The binder covers a surface of Bacillus subtilis N-acetyl-alpha-D-glucosaminyl L-malate deacetylase 1 formed by a helical stretch and neighboring loops, where hydrophobic side chains lie between charged ones. It is a 76-residue minibinder that lays two helices across this site. All structures and effects on binding described here are computed, and none has been tested by experiment.

Target sequence: MYNADVLAFGAHSDDVEIGMGGTIAKFVKQEKKVMICDLTEAELSSNGTVSLRKEEAAEAARILGADKRIQLTLPDRGLIMSDQAIRSIVTVIRICRPKAVFMPYKKDRHPDHGNAAALVEEAIFSAGIHKYKDEKSLPAHKVSKVYYYMINGFHQPDFVIDISDTIEAKKQSLNAYKSQFIPSKDSVSTPLTNGYIEIVEAREKLYGKEAGVEYAEGFFSKRMLMLDHDVLGGEQ

Starting binder sequence: GALQEALDDAIDEAMFSYLRDLFQQFWRIMNAGLDGGGGDPEADARGQREFERLQRMFNKGIADLEEHRRERRRRQ

Backbone model:
Amino acid sequence: MYNADVLAFGAHSDDVEIGMGGTIAKFVKQEKKVMICDLTEAELSSNGTVSLRKEEAAEAARILGADKRIQLTLPDRGLIMSDQAIRSIVTVIRICRPKAVFMPYKKDRHPDHGNAAALVEEAIFSAGIHKYKDEKSLPAHKVSKVYYYMINGFHQPDFVIDISDTIEAKKQSLNAYKSQFIPSKDSVSTPLTNGYIEIVEAREKLYGKEAGVEYAEGFFSKRMLMLDHDVLGGEQ
Amino acid sequence: GALQEALDDAIDEAMFSYLRDLFQQFWRIMNAGLDGGGGDPEADARGQREFERLQRMFNKGIADLEEHRRERRRRQ
């Protein structure tokens, strides 16, 4: 059991880095324990192999300073609501015992992102139920903070996190996925290989400029945010 | 004085509104390529040229906003 500060779920490796790589690196600089869980092996990806992508994902996690990266084997393009899928995710939540969980935002062109969010939400609820049995018979854990990050989205977020000091770590973590973002002689040309990192950086710059910083990542919150001290504390 | 500050606010707001609208076009073109691109080389080439044009316009717009904010700070 890890008693993590943060557990970030993605449907496919790179999802977490695209949406919150700068935030992860920032939490790590603040000495927070961050765990990442990929639900699928992304085995239907047009580029790379499962083995190569696992190597790239491990390097990306190392660059960000994540404490551990957990791989599940739920089917790519098959993230459906099932007892087995929920139990597997509950087991990860109970192993990590996170204070906060992040997952993909549902408003996204890729159906796996919304489906991942639905599965993780169900698992969060079940993880808090004492008599619900996961795969390892672990003690219940109630997650109190639930947030969503954007992968392919550009929406007005509920809040942003300043990543001006960690944008380079984010970019480096994305560049670790050479099979996904870097053209090669054997790659299939996709929007990912044709400037995706640059457009994600531009999104974060736009959020940053709106918030009065150089770069920011946008998030949604499941529960209403309480900002009593943060409203006045923004004077810093 | 007060007139200059109001003008600076209005210019900042207009520049930022332009950048947001430009980025939405930029993002839509990228997402259209993700949803169903490929198979028509001429349409793909048009999309790529428009993507690059919007990227240049966005970068210039950011530089202009930063210059405006820098000049505004000098007047304070």
């Amino acid at each position: 059991m890890y008693n993590a500060d943060v557990l970030a779920f993605g449907a496919h490796s790179d999802d977490v880095e695209i949406g919150m790589g700068g935030t992860i690196a920032k939490f790590v600089k603040q000495e927070k324990k961050v765990m990442i869980c990929d639900l699928t092996e992304a085995e239907l990806s047009s580029n790379g192999t499962v083995s190569l992508r696992k190597e790239e994902a491990a390097e990306a996690a190392r660059i960000l300073g994540a404490d551990k990266r957990i791989q599940l084997t739920l089917p790519d393009r098959g993230l459906i609501m099932s007892d087995q899928a929920i139990r597997s995710i509950v087991t990860v939540i109970r192993i990590c015992r996170p204070k906060a969980v992040f997952m993909p935002y549902k408003k996204d062109r890729h159906p796996d992102h919304g489906n991942a969010a639905a599965l993780v939400e169900e698992a969060i609820f079940s993880a808090g139920i004492h008599k619900y049995k996961d795969e390892k018979s672990l003690p219940a854990h109630k997650v109190s903070k639930v947030y969503y990050y954007m992968i392919n989205g550009f929406h007005q977020p509920d809040f942003v996190i300043d990543i001006s000091d960690t944008i380079e770590a984010k970019k480096q973590s994305l560049n670790a996925y050479k099979s996904q973002f870097i053209p090669s002689k054997d790659s299939v040309s996709t929007p990912l290989t044709n400037g995706y990192i640059e457009i994600v950086e531009a999104r974060e710059k736009l959020y940053g400029k709106e918030a009065g910083v150089e770069y920011a990542e946008g998030f949604f919150s499941k529960r209403m945010l309480m900002l009593d001290h943060d409203v006045l504390g923004g004077e810093q | 004085g007060a007139l200059q500050e109001a003008l600076d606010d209005a210019i900042d707001e207009a520049m930022f509104s332009y950048l947001r609208d430009l980025f939405q076009q930029f993002w839509r073109i990228m997402n259209a390529g993700l949803d169903g691109g490929g198979g028509d080389p001429e349409a793909d080439a048009r999309g790529q040229r428009e993507f690059e044009r919007l990227q240049r316009m966005f970068n210039k717009g950011i530089a202009d906003l930063e210059e405006h904010r820098r000049e505004r700070r000098r007047r304070q």

Each mutant is built on the running best and compared with it. Mutations are always in the binder, and every residue numbered above 100 belongs to the target.

The first mutant changes F to L at position 16, in the first helix, where the phenylalanine rests against target L206, K209 and E210. Predicted affinity is higher, and this becomes the running best. L16 keeps K209 and E210, while binder L19 takes over at L206 and L65 reaches K209. The smaller side chain may let its neighbors settle closer, although W27 loses contact with R203.

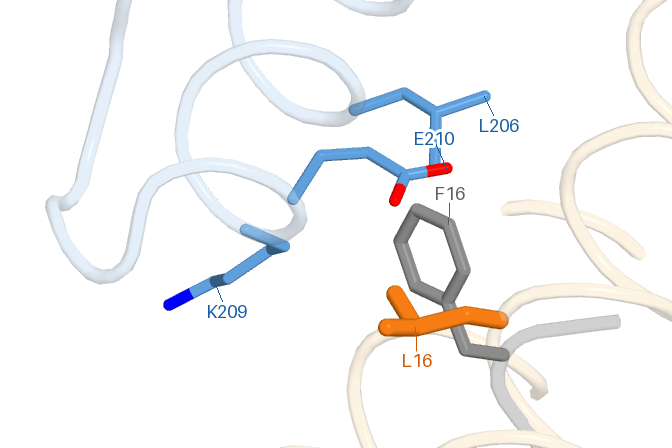
F to L at position 16, with the old side chain in gray, the new one in orange, and target L206, K209 and E210 in blue. Here and below, any dashes link polar atoms that lie close in one sampled model; some don't hold up in repeat predictions, and the text doesn't count them.

Near the end of the same helix, L to E at position 34 replaces a leucine that touches target R109, P191 and L192. The predicted effect is slightly negative, so leucine stays. E34 forms a salt bridge with R109 and still meets P191, but gives up L192, and binder D35 loses its own bridge to R109. The design probably just trades one ion pair for another while shedding hydrophobic contact.

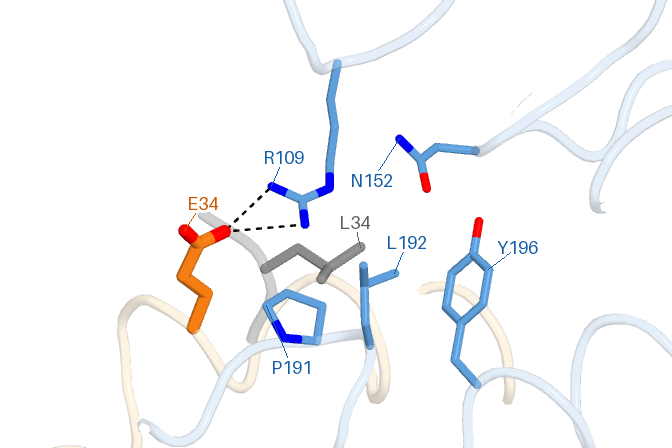
L to E at position 34, with target R109, P191 and L192.

The mutation L to M at position 34 alters the same leucine, beside R109, P191 and L192. The modelled interaction is about as strong as before, and the running best stands. M34 holds R109 and P191 but not L192. Since glutamate also loses L192, the small difference between the two may reflect methionine's nonpolar character.

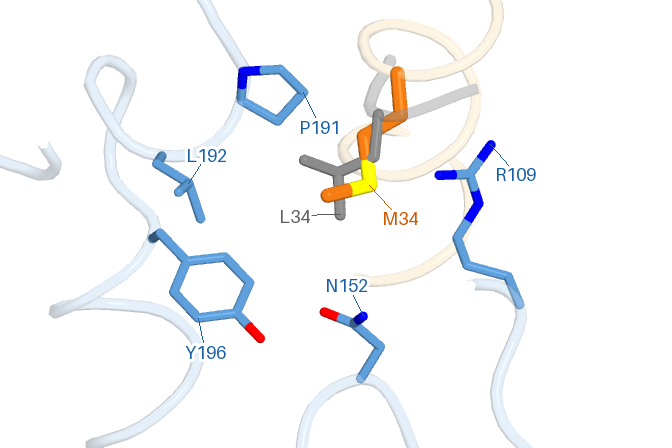
L to M at position 34, beside target R109, P191 and L192.

In the middle of the first helix, F to Y at position 23 adds a hydroxyl to a ring surrounded by target F154, I199, A202, R203 and L206. The calculation shows no real preference, and F23 is retained. Y23 makes a hydrogen bond to the I199 backbone but no longer reaches L206, and binder F51 parts from I199. The bond may only repay the lost packing and the cost of burying a polar group.

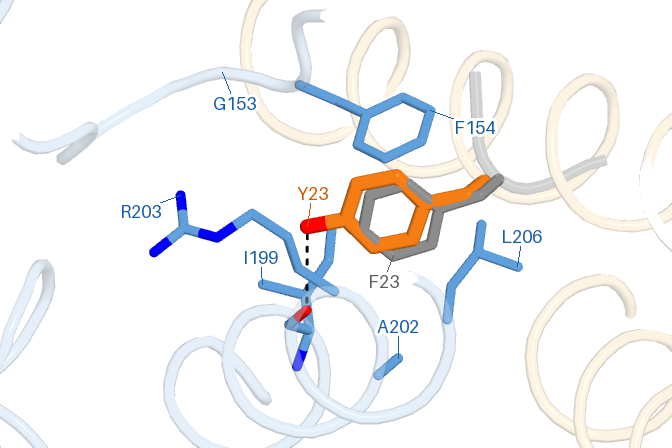
F to Y at position 23, among target F154, I199, A202, R203 and L206.

On the second helix, Q to M at position 48 replaces a glutamine that only grazes target N194. Predicted affinity is essentially unchanged, and the mutation is not kept. M48 lies against N194 and binder Q55 gains a hydrogen bond to E198, while F51 loses I199. These small shifts appear to cancel.

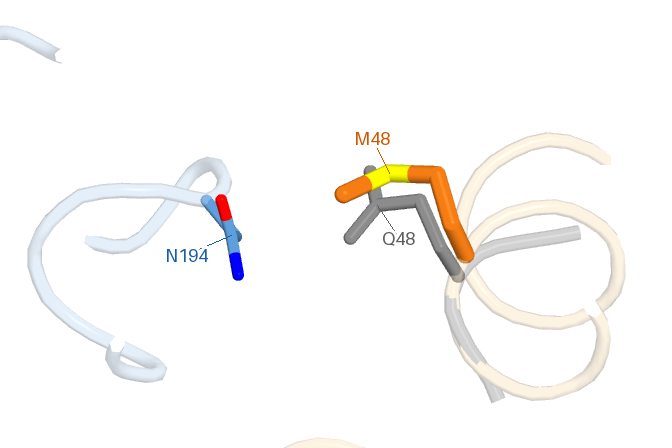
Q to M at position 48, next to target N194.

The next mutant combines F to M at position 26 with Q to M at position 55. F26, on the first helix, leans on target I199, and Q55, on the second, makes marginal contact with E198. The modelled interaction gets stronger, and both mutations enter the running best. M26 only brushes I199, whereas M55 settles against E198 and A202. Added nonpolar contact along the target helix is a plausible cause, but neither mutation is tested alone, so the gain belongs to the pair.

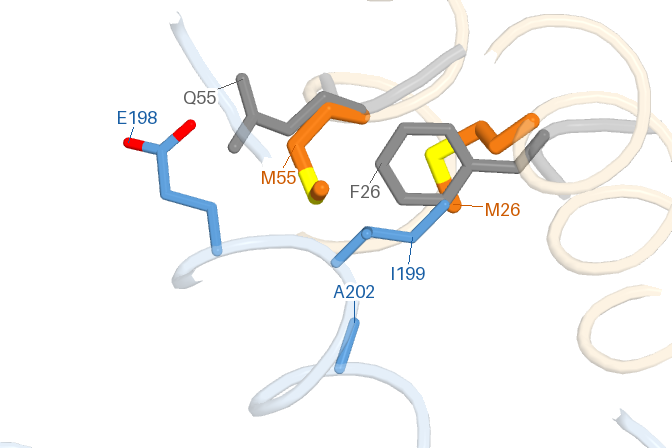
F to M at position 26 and Q to M at position 55, with target E198, I199 and A202.

Adjacent residues of the first helix then change together, M to A at position 30 and N to F at position 31. M30 contacts target L192, Y196 and I199, and N31 sits against R109. This mutant is disfavored by the calculation and is set aside. A30 scarcely reaches the target, while F31 spreads over R109, N152, P191 and Y196, its backbone hydrogen bonding to R109. Binder W27 loses its hydrogen bond to the N152 backbone. Alanine may leave a hydrophobic gap, or the new ring may disturb its neighbors, and the two effects cannot be separated.

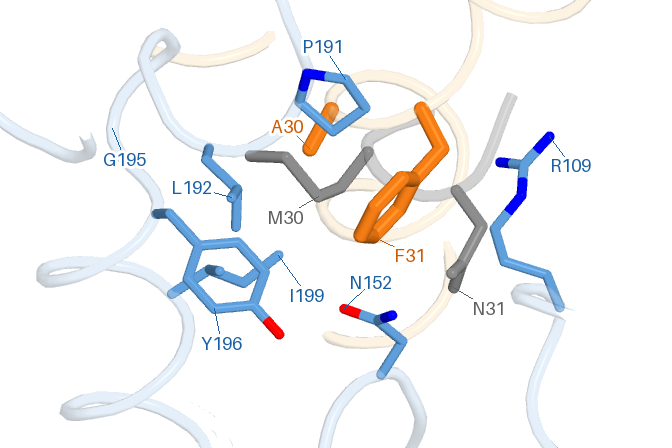
M to A at position 30 and N to F at position 31, with target R109, N152, P191, L192, Y196 and I199.

With L to W at position 34, a large ring replaces a leucine that, in the current model, touches only target L192. The predicted effect is neutral, leaving L34 in place. W34 covers R109, T190, P191 and L192, and binder F51 loses G195. The wider contact brings no evident benefit, suggesting that this position accepts various nonpolar side chains without rewarding size.

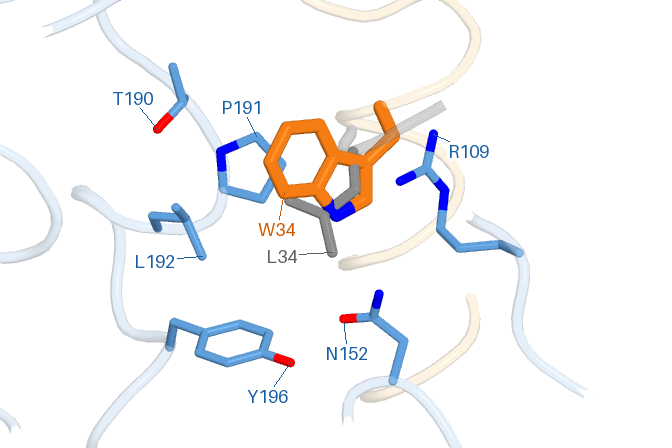
L to W at position 34, with target R109, T190, P191 and L192.

In the second helix, F to I at position 51 removes a ring that lies over target G195 and I199. Predicted affinity hardly moves, and the running best keeps F51. I51 has only glancing contact with I199, and the first helix shifts its contacts: N31 gains a hydrogen bond to R109, for example, while W27 loses I199. Either the ring contributes little or the rearrangement makes up for it.

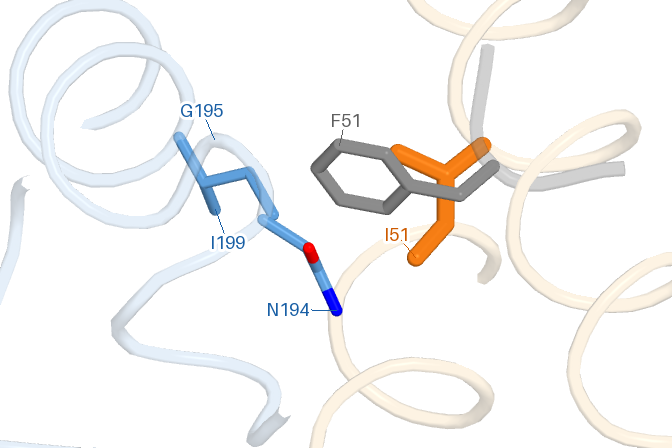
F to I at position 51, near target N194, G195 and I199.

Another mutant pairs N to D at position 31 with Q to E at position 48. N31 touches target R109, while Q48 now meets P191 and hydrogen bonds to the N194 backbone. The pair is neither favored nor disfavored by the calculation and is not carried forward. D31 forms a salt bridge with R109 and E48 a hydrogen bond with N194, but binder W27 loses its bond to N152. The cost of stripping water from the new charges may offset what they gain.

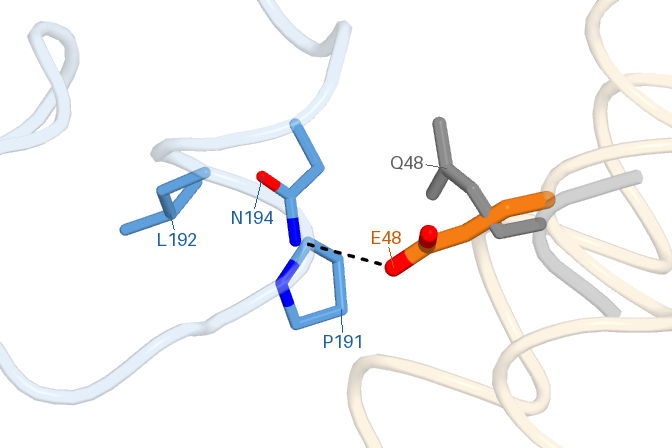
Q to E at position 48, with target P191, L192 and N194.

Made alone, N to H at position 31 again replaces the asparagine lying against target R109. The modelled interaction holds about level, so N31 remains. H31 exchanges that contact for a hydrogen bond to the N152 backbone. Together with the aspartate mutant, this suggests that different polar contacts serve about equally here.

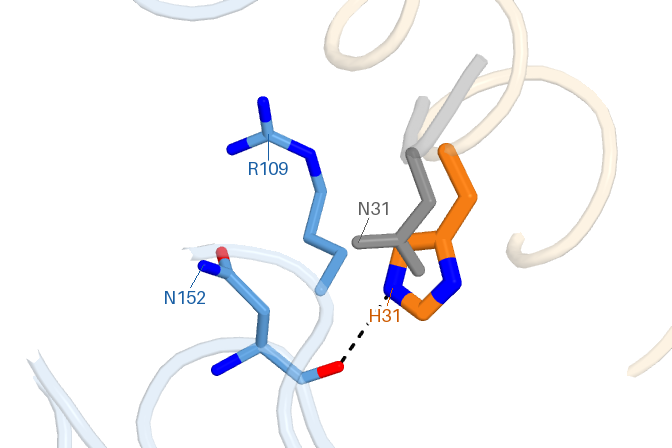
N to H at position 31, with target R109 and N152.

Late in the second helix, E to Y at position 66 replaces a glutamate that forms salt bridges with target K205 and K209, though it also lies near the like-charged E214. Predicted affinity is lower, and E66 is kept. Y66 finds no stable contact with the target. Attraction to the lysines probably outweighs any repulsion from E214, and a neutral ring cannot supply it.

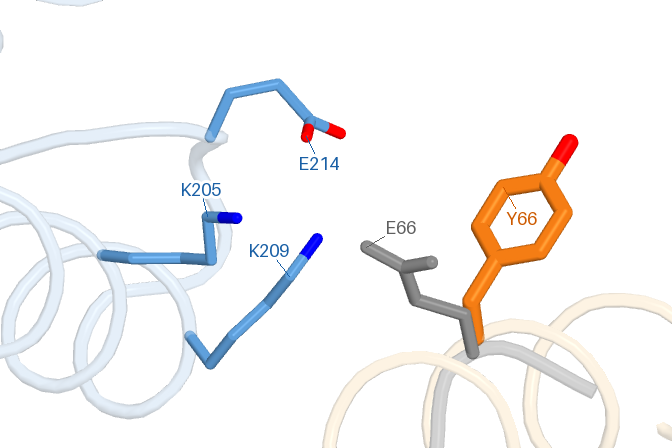
E to Y at position 66, with target K205, K209 and E214.

The mutations G to D at position 38, in the connecting loop, and D to G at position 44, in the second helix, affect residues with no persistent target contact. Their combined predicted effect is negligible, and neither is adopted. The new residues do not engage the target either, which likely accounts for the result.

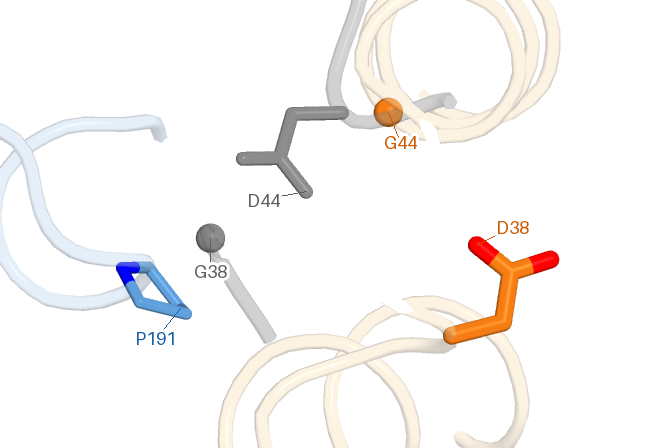
G to D at position 38 and D to G at position 44, with target P191.

The mutation F to M at position 23 puts a flexible chain in place of the ring enclosed by target F154, I199, A202, R203 and L206. The predicted effect is positive, and the mutant becomes the running best. M23 keeps all of these partners. Binder R20 now touches F154, Q24 hydrogen bonds to the F154 backbone and M26 closes on I199, although W27 loses its bond to N152. Methionine may fit the site more easily than either rigid aromatic side chain, letting nearby residues approach the target.

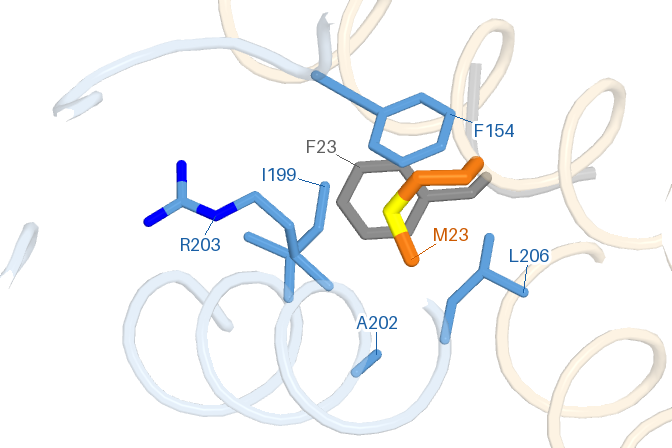
F to M at position 23, among target F154, I199, A202, R203 and L206.

The best design overall carries L16, M23, M26 and M55. Its predicted affinity is far higher than that of the start, and its interface is modelled with confidence.

Final binder sequence: GALQEALDDAIDEAMLSYLRDLMQQMWRIMNAGLDGGGGDPEADARGQREFERLMRMFNKGIADLEEHRRERRRRQ

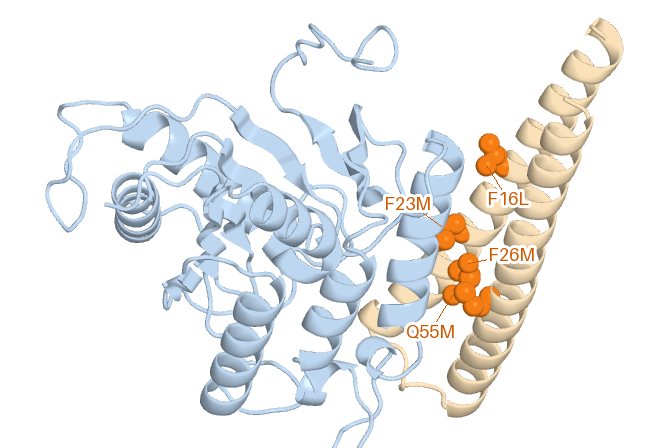
The whole final complex, with the target in pale blue, the binder in pale orange, and side chains that differ from the start as orange spheres.

The predictions favor a binder that presents a hydrophobic face to target F154, Y196, I199, A202 and L206, with aliphatic side chains at several points: leucine at position 16, methionine at 23, and methionines at 26 and 55 taken together. W27 and F58 also sit in this face, though neither is varied, and M30 extends it toward P191. At the charged edges, the calculation prefers glutamate to tyrosine at position 66, facing K205 and K209, and the final model pairs D35 with R109 and R20 with E210.

Position 34 tolerates nonpolar residues of different sizes, position 31 tolerates other polar ones, and the substitutions at 38, 44, 48 and 51 make little predicted difference. The changes to avoid are removing the acid at 66, combining alanine at 30 with phenylalanine at 31 and, more mildly, placing glutamate at 34. A new hydrogen bond or salt bridge does not by itself ensure higher predicted affinity on this surface, where it often comes at the expense of an existing contact.